# Substitutions in a minibinder against a Bacillaceae HPr domain-containing protein

The target was an HPr domain-containing protein from Bacillaceae, and the sequence used may represent a single domain of it. The binding site was a mostly helical surface of nonpolar side chains interspersed with polar and charged ones.

Target sequence: MDNKLTFQLKVESQLRIDQVIKINQLSKSYDGKISLLTKNNSIINTANLPSLITYLLTVKNGHVLNINIEGPFPQLKQYDLEQICSSAVVRKSHPALQPAMKVKIQ

Starting minibinder, 93 residues: GAEPYIREANKVIARAEELGASPEGMTFVRIIARQVKLQARERDAAAPDSLLLMLSGLEGEPEESYDDMDSAPAFLEIVAQLKDVVQSLHDNN

A model of the two together, with the target as the first chain:
Amino acid sequence: MDNKLTFQLKVESQLRIDQVIKINQLSKSYDGKISLLTKNNSIINTANLPSLITYLLTVKNGHVLNINIEGPFPQLKQYDLEQICSSAVVRKSHPALQPAMKVKIQ
Amino acid sequence: GAEPYIREANKVIARAEELGASPEGMTFVRIIARQVKLQARERDAAAPDSLLLMLSGLEGEPEESYDDMDSAPAFLEIVAQLKDVVQSLHDNN
């Protein structure tokens, strides 16, 4: 089976310019293709900075991005994209487990 | 104020029209000019760095990235003019 992954990512607020740049850089460094699928069945190659800017800087709050990844380790790219778009999305363990980080000093 | 930078961004839009930018090219220019206007209104000294980085990236894009827009020589002039506006914004914040 080809290394493919399609998923959705909800953008809670309009992406900032720095986030768009990071998405473009991630795509350009990837040995594969990261695409956005628009509602008109158009495909935006995220390695194409002009197209990426035109699309991402005009989407509204709460917009859902439809993302296609083709290449090696697509789940790693999914994780990278999720981190760029929302660093606060990662769910953490119970707060009492944060002090447990001290146990690693052993 | 933001008014001088908004005026300069509008001059860049007019320049793109004068150079005969396609409808797709005009859409792109207006989106970028809008980002310049937003940064001018925010008055954040750090905000122009990301916009300058984006404009520099646009200058470095291969010609085929602009296939749906006007070709490179006139478009590079437009991007350079927008960089001048953003550089002035950065320097005066």

All structures and effects on binding described here were computed, and however reasonable they appear, none was measured.

In the starting model, helices 2 and 3 of the binder and the loop after helix 3 met a surface that included target I17, I21, K28, L49, P50 and I53. Each variant was built on, and compared with, the best design available at that point, termed the template. Substitutions always refer to the binder, and target residues are identified as such.

## Helix 3 and the adjoining loop

M54A/L58Y produced a large predicted loss of binding. In the template, M54 lay against target I17, I21 and I53, while L58 covered target L49, P50 and I53. The variant could not be placed reliably on the target. Alanine may have left a hollow in this nonpolar patch, and tyrosine may have been too bulky or polar for it, but the two effects were not separated.

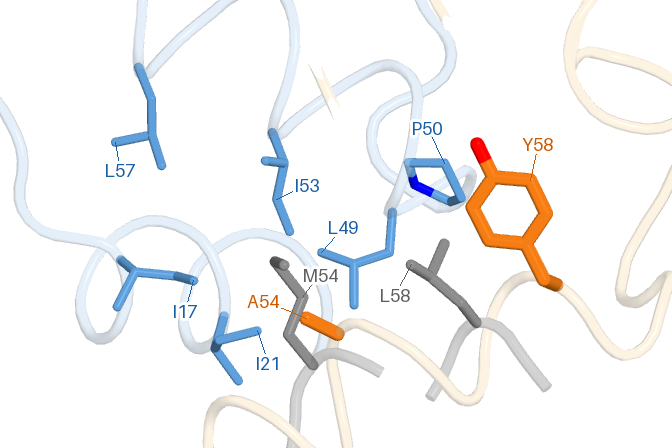
M54A/L58Y, with old side chains in gray, new ones in orange, and target I17, I21, L49, P50, I53 and L57 in blue. Here and below, any dashes link polar atoms that lie close in one sampled model; some don't hold up in repeat predictions, and the text doesn't count them.

For E61H, the predicted loss was also large. E61, in the binder loop, had formed a salt bridge with target K28 and rested against target L49 and P50; with histidine, no dependable binding mode emerged. Histidine cannot supply the negative charge of glutamate, so this single substitution suggested that pairing with the lysine helped hold the binder in place.

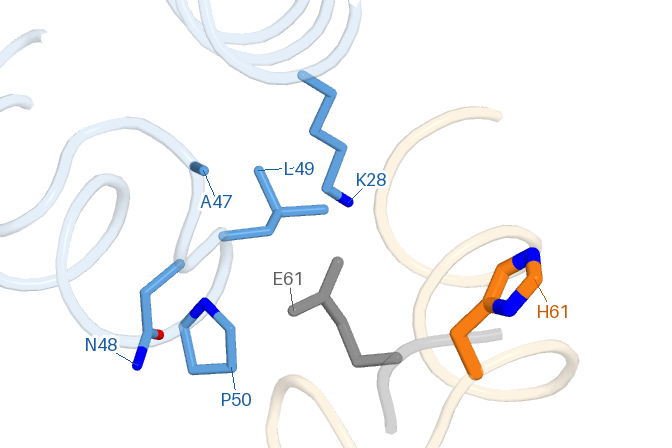
E61H, overlaid on the template pose, with target K28, A47, N48, L49 and P50.

Q39E/L58T led to a large predicted loss. Q39 on helix 2 had made no consistent contact, whereas L58 had sat among target L49, P50 and I53. The position of the variant on the target was uncertain. A short, polar threonine would plausibly cover that patch poorly and is less favorable in a helix than leucine, although an effect of the new charge at position 39 could not be excluded.

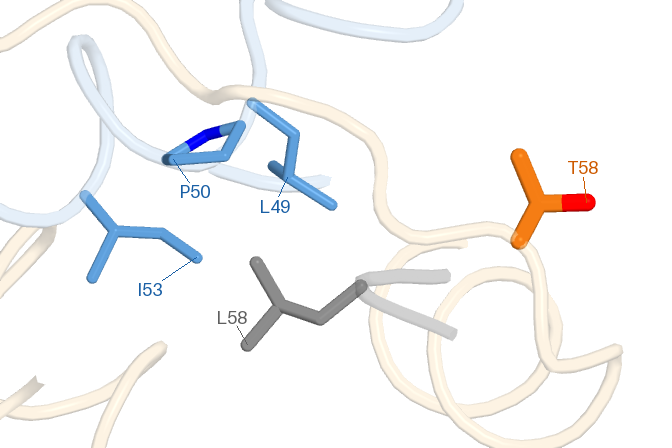
L58T, superimposed on the template pose, beside target L49, P50 and I53.

A large predicted loss followed Q35M/E61L. Q35 had contacted target I17 and E61 had paired with target K28, but the variant gave no trustworthy complex for comparison. Leucine might suit the neighboring target L49 and P50, yet it cannot form a salt bridge. The result therefore agreed with E61H in pointing to the charge, with the contribution of Q35M unresolved.

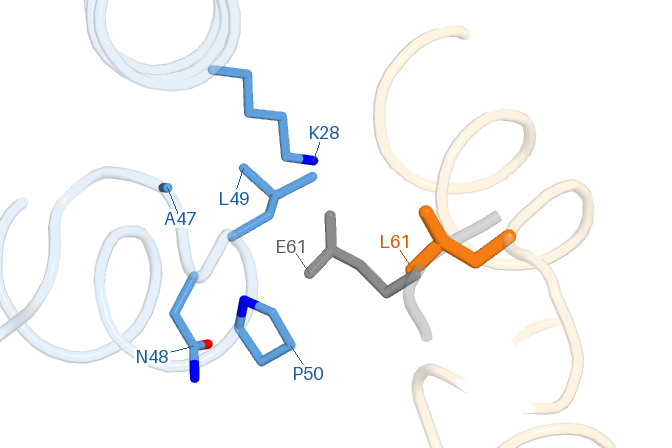
E61L, laid onto the template pose, with target K28, A47, N48, L49 and P50.

## Helix 2 and the surrounding contacts

R34Y/Y66N incurred a large predicted loss. R34 had donated a hydrogen bond to the backbone of target L57, and Y66 had leaned on target P50. Neither new side chain could be assigned contacts, because the complex was poorly defined. Tyrosine may have been unable to reproduce the hydrogen bond of the long, flexible arginine, or asparagine may have altered the loop; the pair did not distinguish these possibilities.

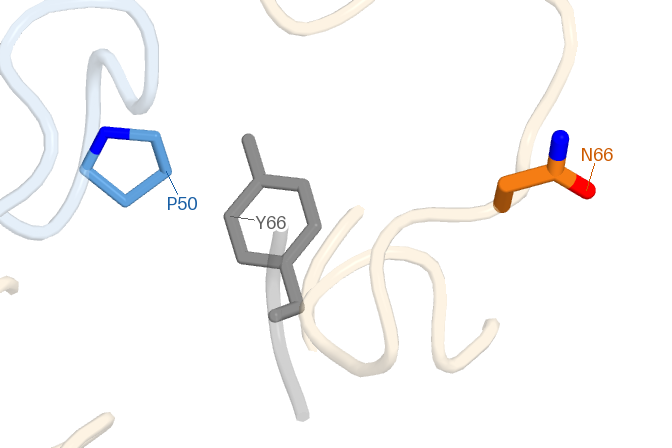
Y66N, overlaid on the template pose, next to target P50.

With Q35M/M54F there was a clear predicted loss, though a smaller one than before. M35 kept the contact with target I17 and also reached target A100, and F54 met the same target I17, I21 and I53 as the methionine had. The binder shifted, however. T27 came against target T54, while F28 left target I53, L51 left target I17 and L53 left target I21. One interpretation was that the rigid phenyl ring could be housed only at the expense of neighboring contacts, although Q35M may have shared in the effect.

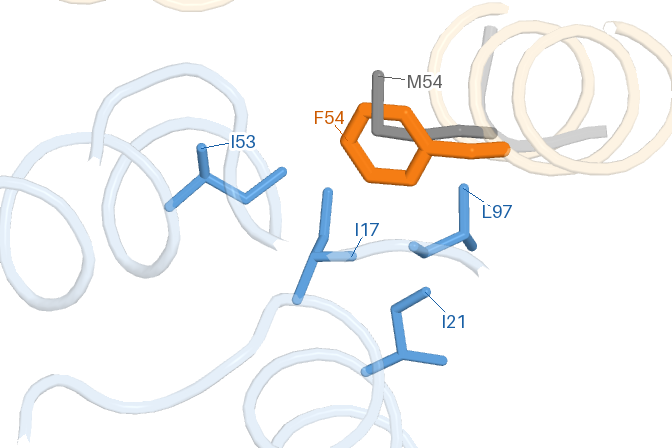
M54F, with the template binder laid onto the new pose, near target I17, I21, I53 and L97.

I31K alone caused a large predicted loss. I31 had been seated against target T54, L57 and T58, and the lysine variant had no well-defined placement. These target side chains offer no negative charge to compensate a lysine, so the likely difficulty was fitting a long, charged residue into an uncharged part of the interface.

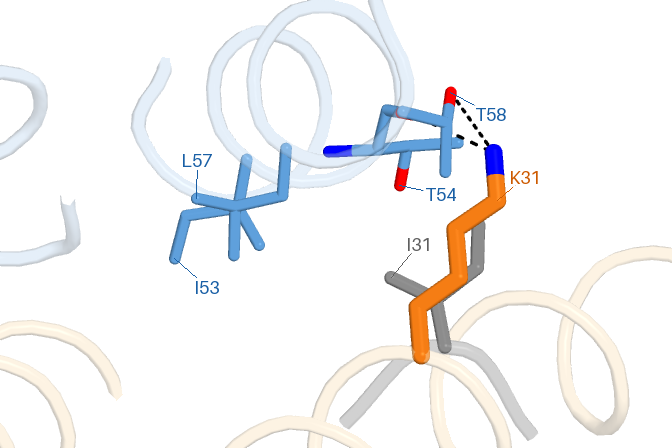
I31K with target I53, T54, L57 and T58.

The loop variant Y66T/M69L showed a large predicted loss. Both original side chains had rested on target P50, and the modelled complex became unreliable once they were replaced. Two shorter, branched residues may have changed how the loop fitted around the proline, but neither substitution could be held responsible individually.

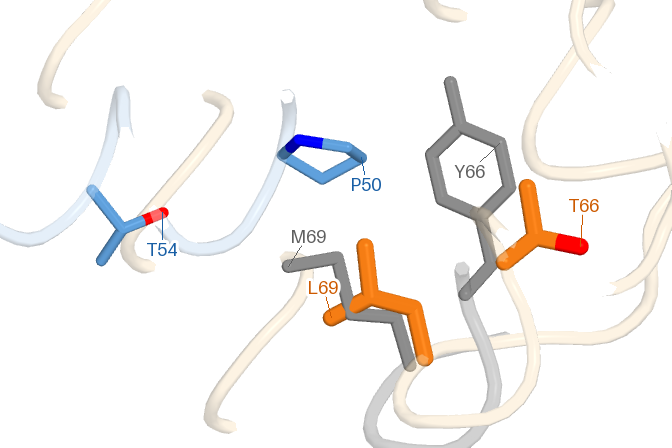
Y66T/M69L, superimposed on the template pose, with target P50 and T54.

## The helical face opposite target I21 and I53

G57L produced a large predicted gain. G57 on helix 3 had only grazed target L49, whereas the leucine settled against target I21. On helix 2, I32 came into contact with target I53 as F28 lost it. The gain probably reflected fuller burial of the nonpolar target I21, perhaps aided by the much greater helical preference of leucine over glycine. This variant became the template.

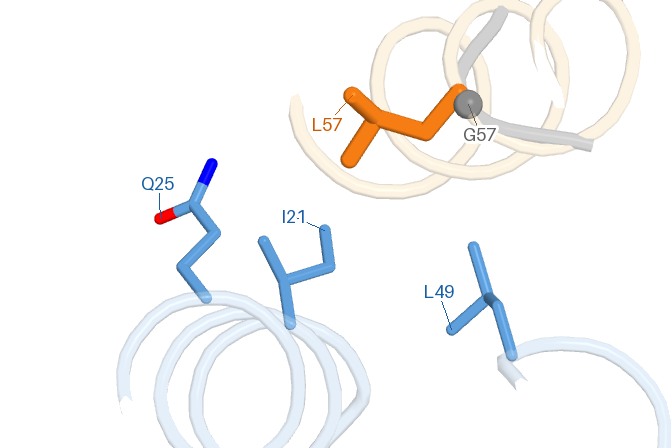
G57L with target I21, Q25 and L49.

On that template, L57F/E61I gave a large predicted loss. Binder L57 had contacted target I21, and E61 had retained its salt bridge to target K28 alongside target L49 and P50. No credible arrangement was obtained for the variant. Removal of the glutamate again coincided with a loss, consistent with a need for its charge, but a poor fit of phenylalanine at position 57 remained possible.

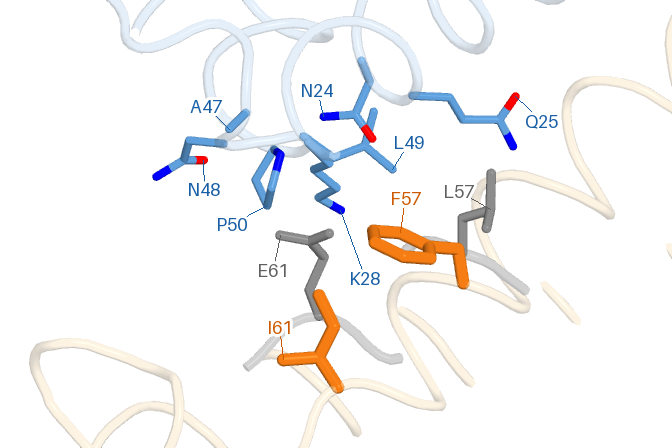
L57F/E61I, overlaid on the template pose, with target N24, Q25, K28, A47, N48, L49 and P50.

I31A/P48I brought a large predicted gain. Where I31 had pressed against target T54, L57 and T58, alanine only brushed the latter two. Position 48 on helix 3 made no persistent contact as either proline or isoleucine. Elsewhere, F28 regained target I53 and S50 added a contact with target D18.

The smaller residue at position 31 may have let helix 2 seat more comfortably, and replacing proline may have regularized helix 3. Neither was tested alone, so the gain belonged to the pair. Together with I31K, it suggested that the isoleucine contacts were dispensable and that the earlier loss arose from the lysine itself. Both substitutions joined G57L in the template.

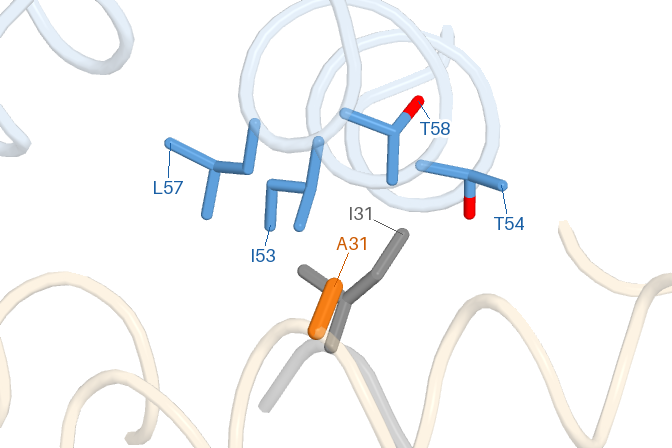
I31A with target I53, T54, L57 and T58.

Introduced by itself, M54F resulted in a large predicted loss. The ring retained the methionine's contacts with target I17, I21 and I53 and added target L49. Around it, however, F28 lost target P50, S50 lost target I17 and L58 lost target I53. As in Q35M/M54F, the bulky ring appeared to disturb a surface to which flexible methionine could adapt. A wider reach for one side chain did not amount to a better interface.

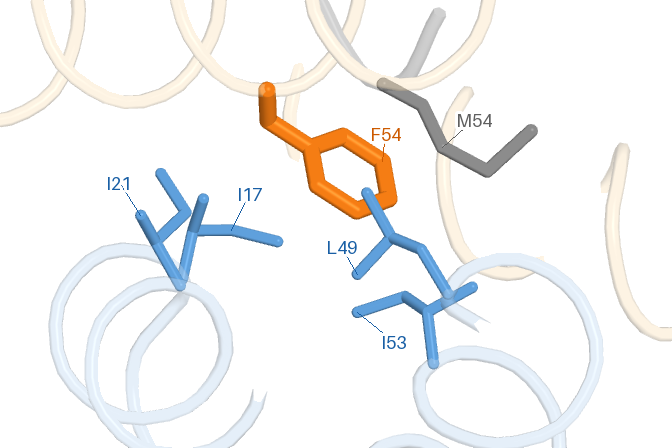
M54F among target I17, I21, L49 and I53.

## The loop around target P50 and the flanking helices

Y66V left predicted binding essentially unchanged. Tyrosine had lain against target P50, which valine scarcely reached. S65 also lost its contact with the proline, while binder F75 gained one and may have compensated. An aromatic residue at position 66 thus appeared unnecessary in this template, which was kept as it was.

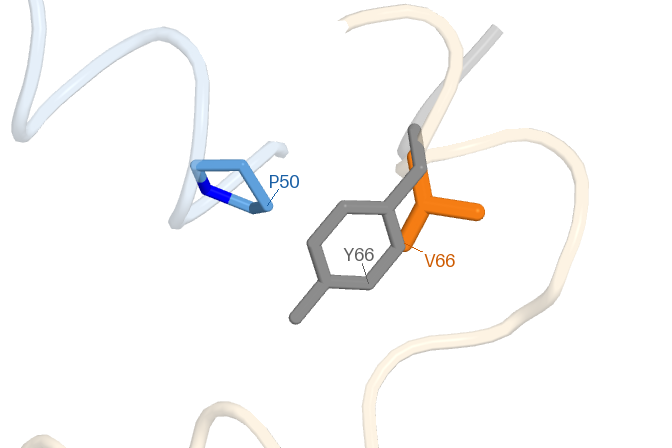
Y66V beside target P50.

Neither a predicted gain nor a loss came from L53Q/M69F. Glutamine maintained the contact of L53 with target I21, and phenylalanine that of M69 with target P50. The methylene groups of glutamine may have provided enough nonpolar surface, and aromatic rings commonly lie well against proline. Neither substitution was carried forward.

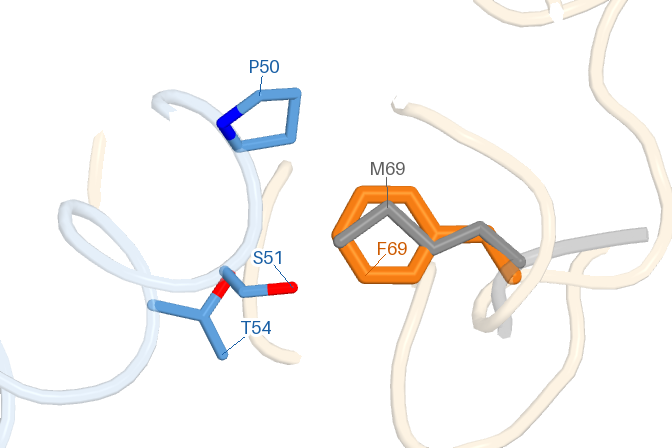
M69F with target P50, S51 and T54.

I32L/D68G was predicted to be about neutral. Leucine contacted target I53 as isoleucine had, in keeping with their similar size and chemistry. D68 had made only marginal contact with target S51, and glycine made no lasting contact, so there was probably little to lose at that position. The template was retained.

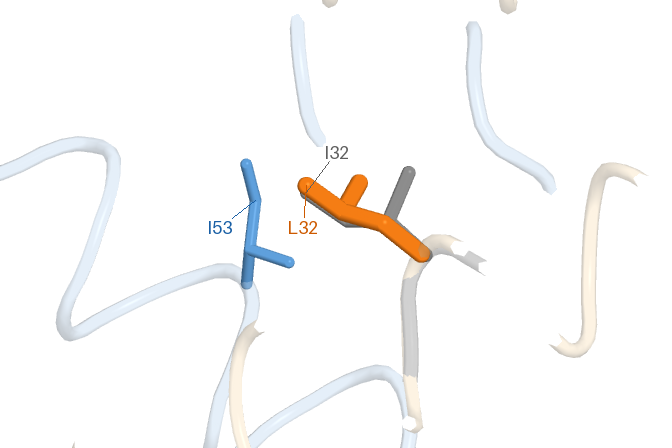
I32L, with the template binder laid onto the new pose, next to target I53.

Predicted binding was likewise little altered by S65A. Alanine preserved both the hydrogen bond to target N48 and the contact with target P50, although E61 no longer touched the proline. The hydrogen bond came from the binder backbone, which would explain why the serine hydroxyl was expendable. The substitution was not adopted.

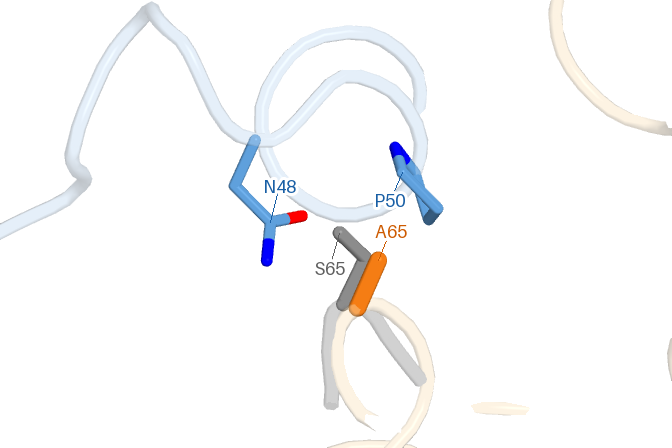
S65A with target N48 and P50.

Y66V/D68N yielded no appreciable predicted gain or loss. Valine again reduced the contact of position 66 with target P50 to a light touch, and position 68 exchanged a glancing contact with target S51 for one with target P50. S65 and M69 withdrew from the proline, while F75 met it and E61 gained a hydrogen bond to the backbone of target L49. These rearrangements may have offset one another, and the template stayed the same.

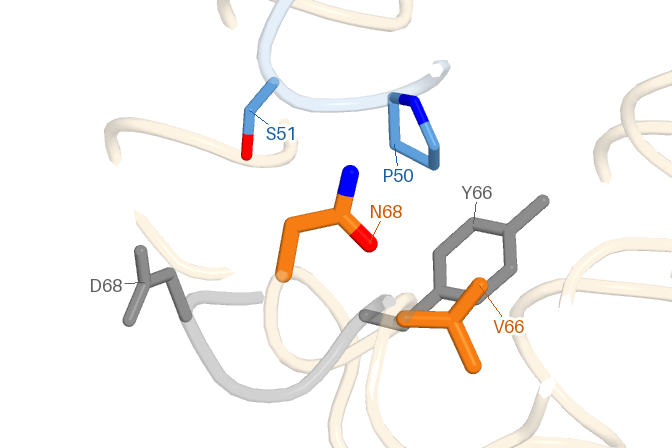
Y66V/D68N with target P50 and S51.

## The interface as a whole

The best design carried I31A/P48I/G57L and showed a large predicted gain over the starting minibinder, with a confidently modelled interface.

Final sequence: GAEPYIREANKVIARAEELGASPEGMTFVRAIARQVKLQARERDAAAIDSLLLMLSLLEGEPEESYDDMDSAPAFLEIVAQLKDVVQSLHDNN

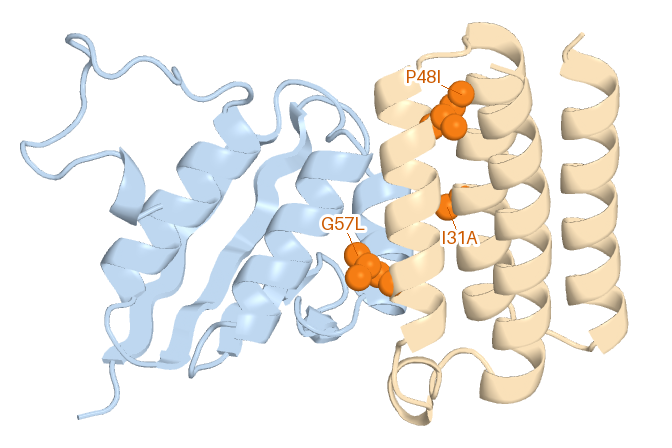
The final complex, with the target in pale blue, the binder in pale orange, and side chains that differ from the start as orange spheres.

The predictions favored a binder that covered target I17, I21, L49, P50 and I53 with nonpolar, nonaromatic side chains from helix 3: flexible methionine at position 54 and leucines at 57 and 58. On the binder, F28, I32, Q35, S50 and L51 extended this surface, and T27 met target T54. Glutamate was preferred at position 61, opposite target K28, and every variant that replaced it suffered a large predicted loss. Alanine at 31 and isoleucine at 48 were favored as a pair.

The predictions were more permissive at binder positions 32, 53, 65, 66, 68 and 69, where the substitutions tried on the best design were neutral, and the hydrogen bond to target N48 needed only the backbone of residue 65. That latitude may have limits, since Y66T/M69L and R34Y/Y66N fared poorly on the starting design. The predictions argued against lysine at 31, phenylalanine at 54 and removal of the negative charge at 61, and, on the weaker evidence of paired substitutions, against alanine at 54 and tyrosine or threonine at 58.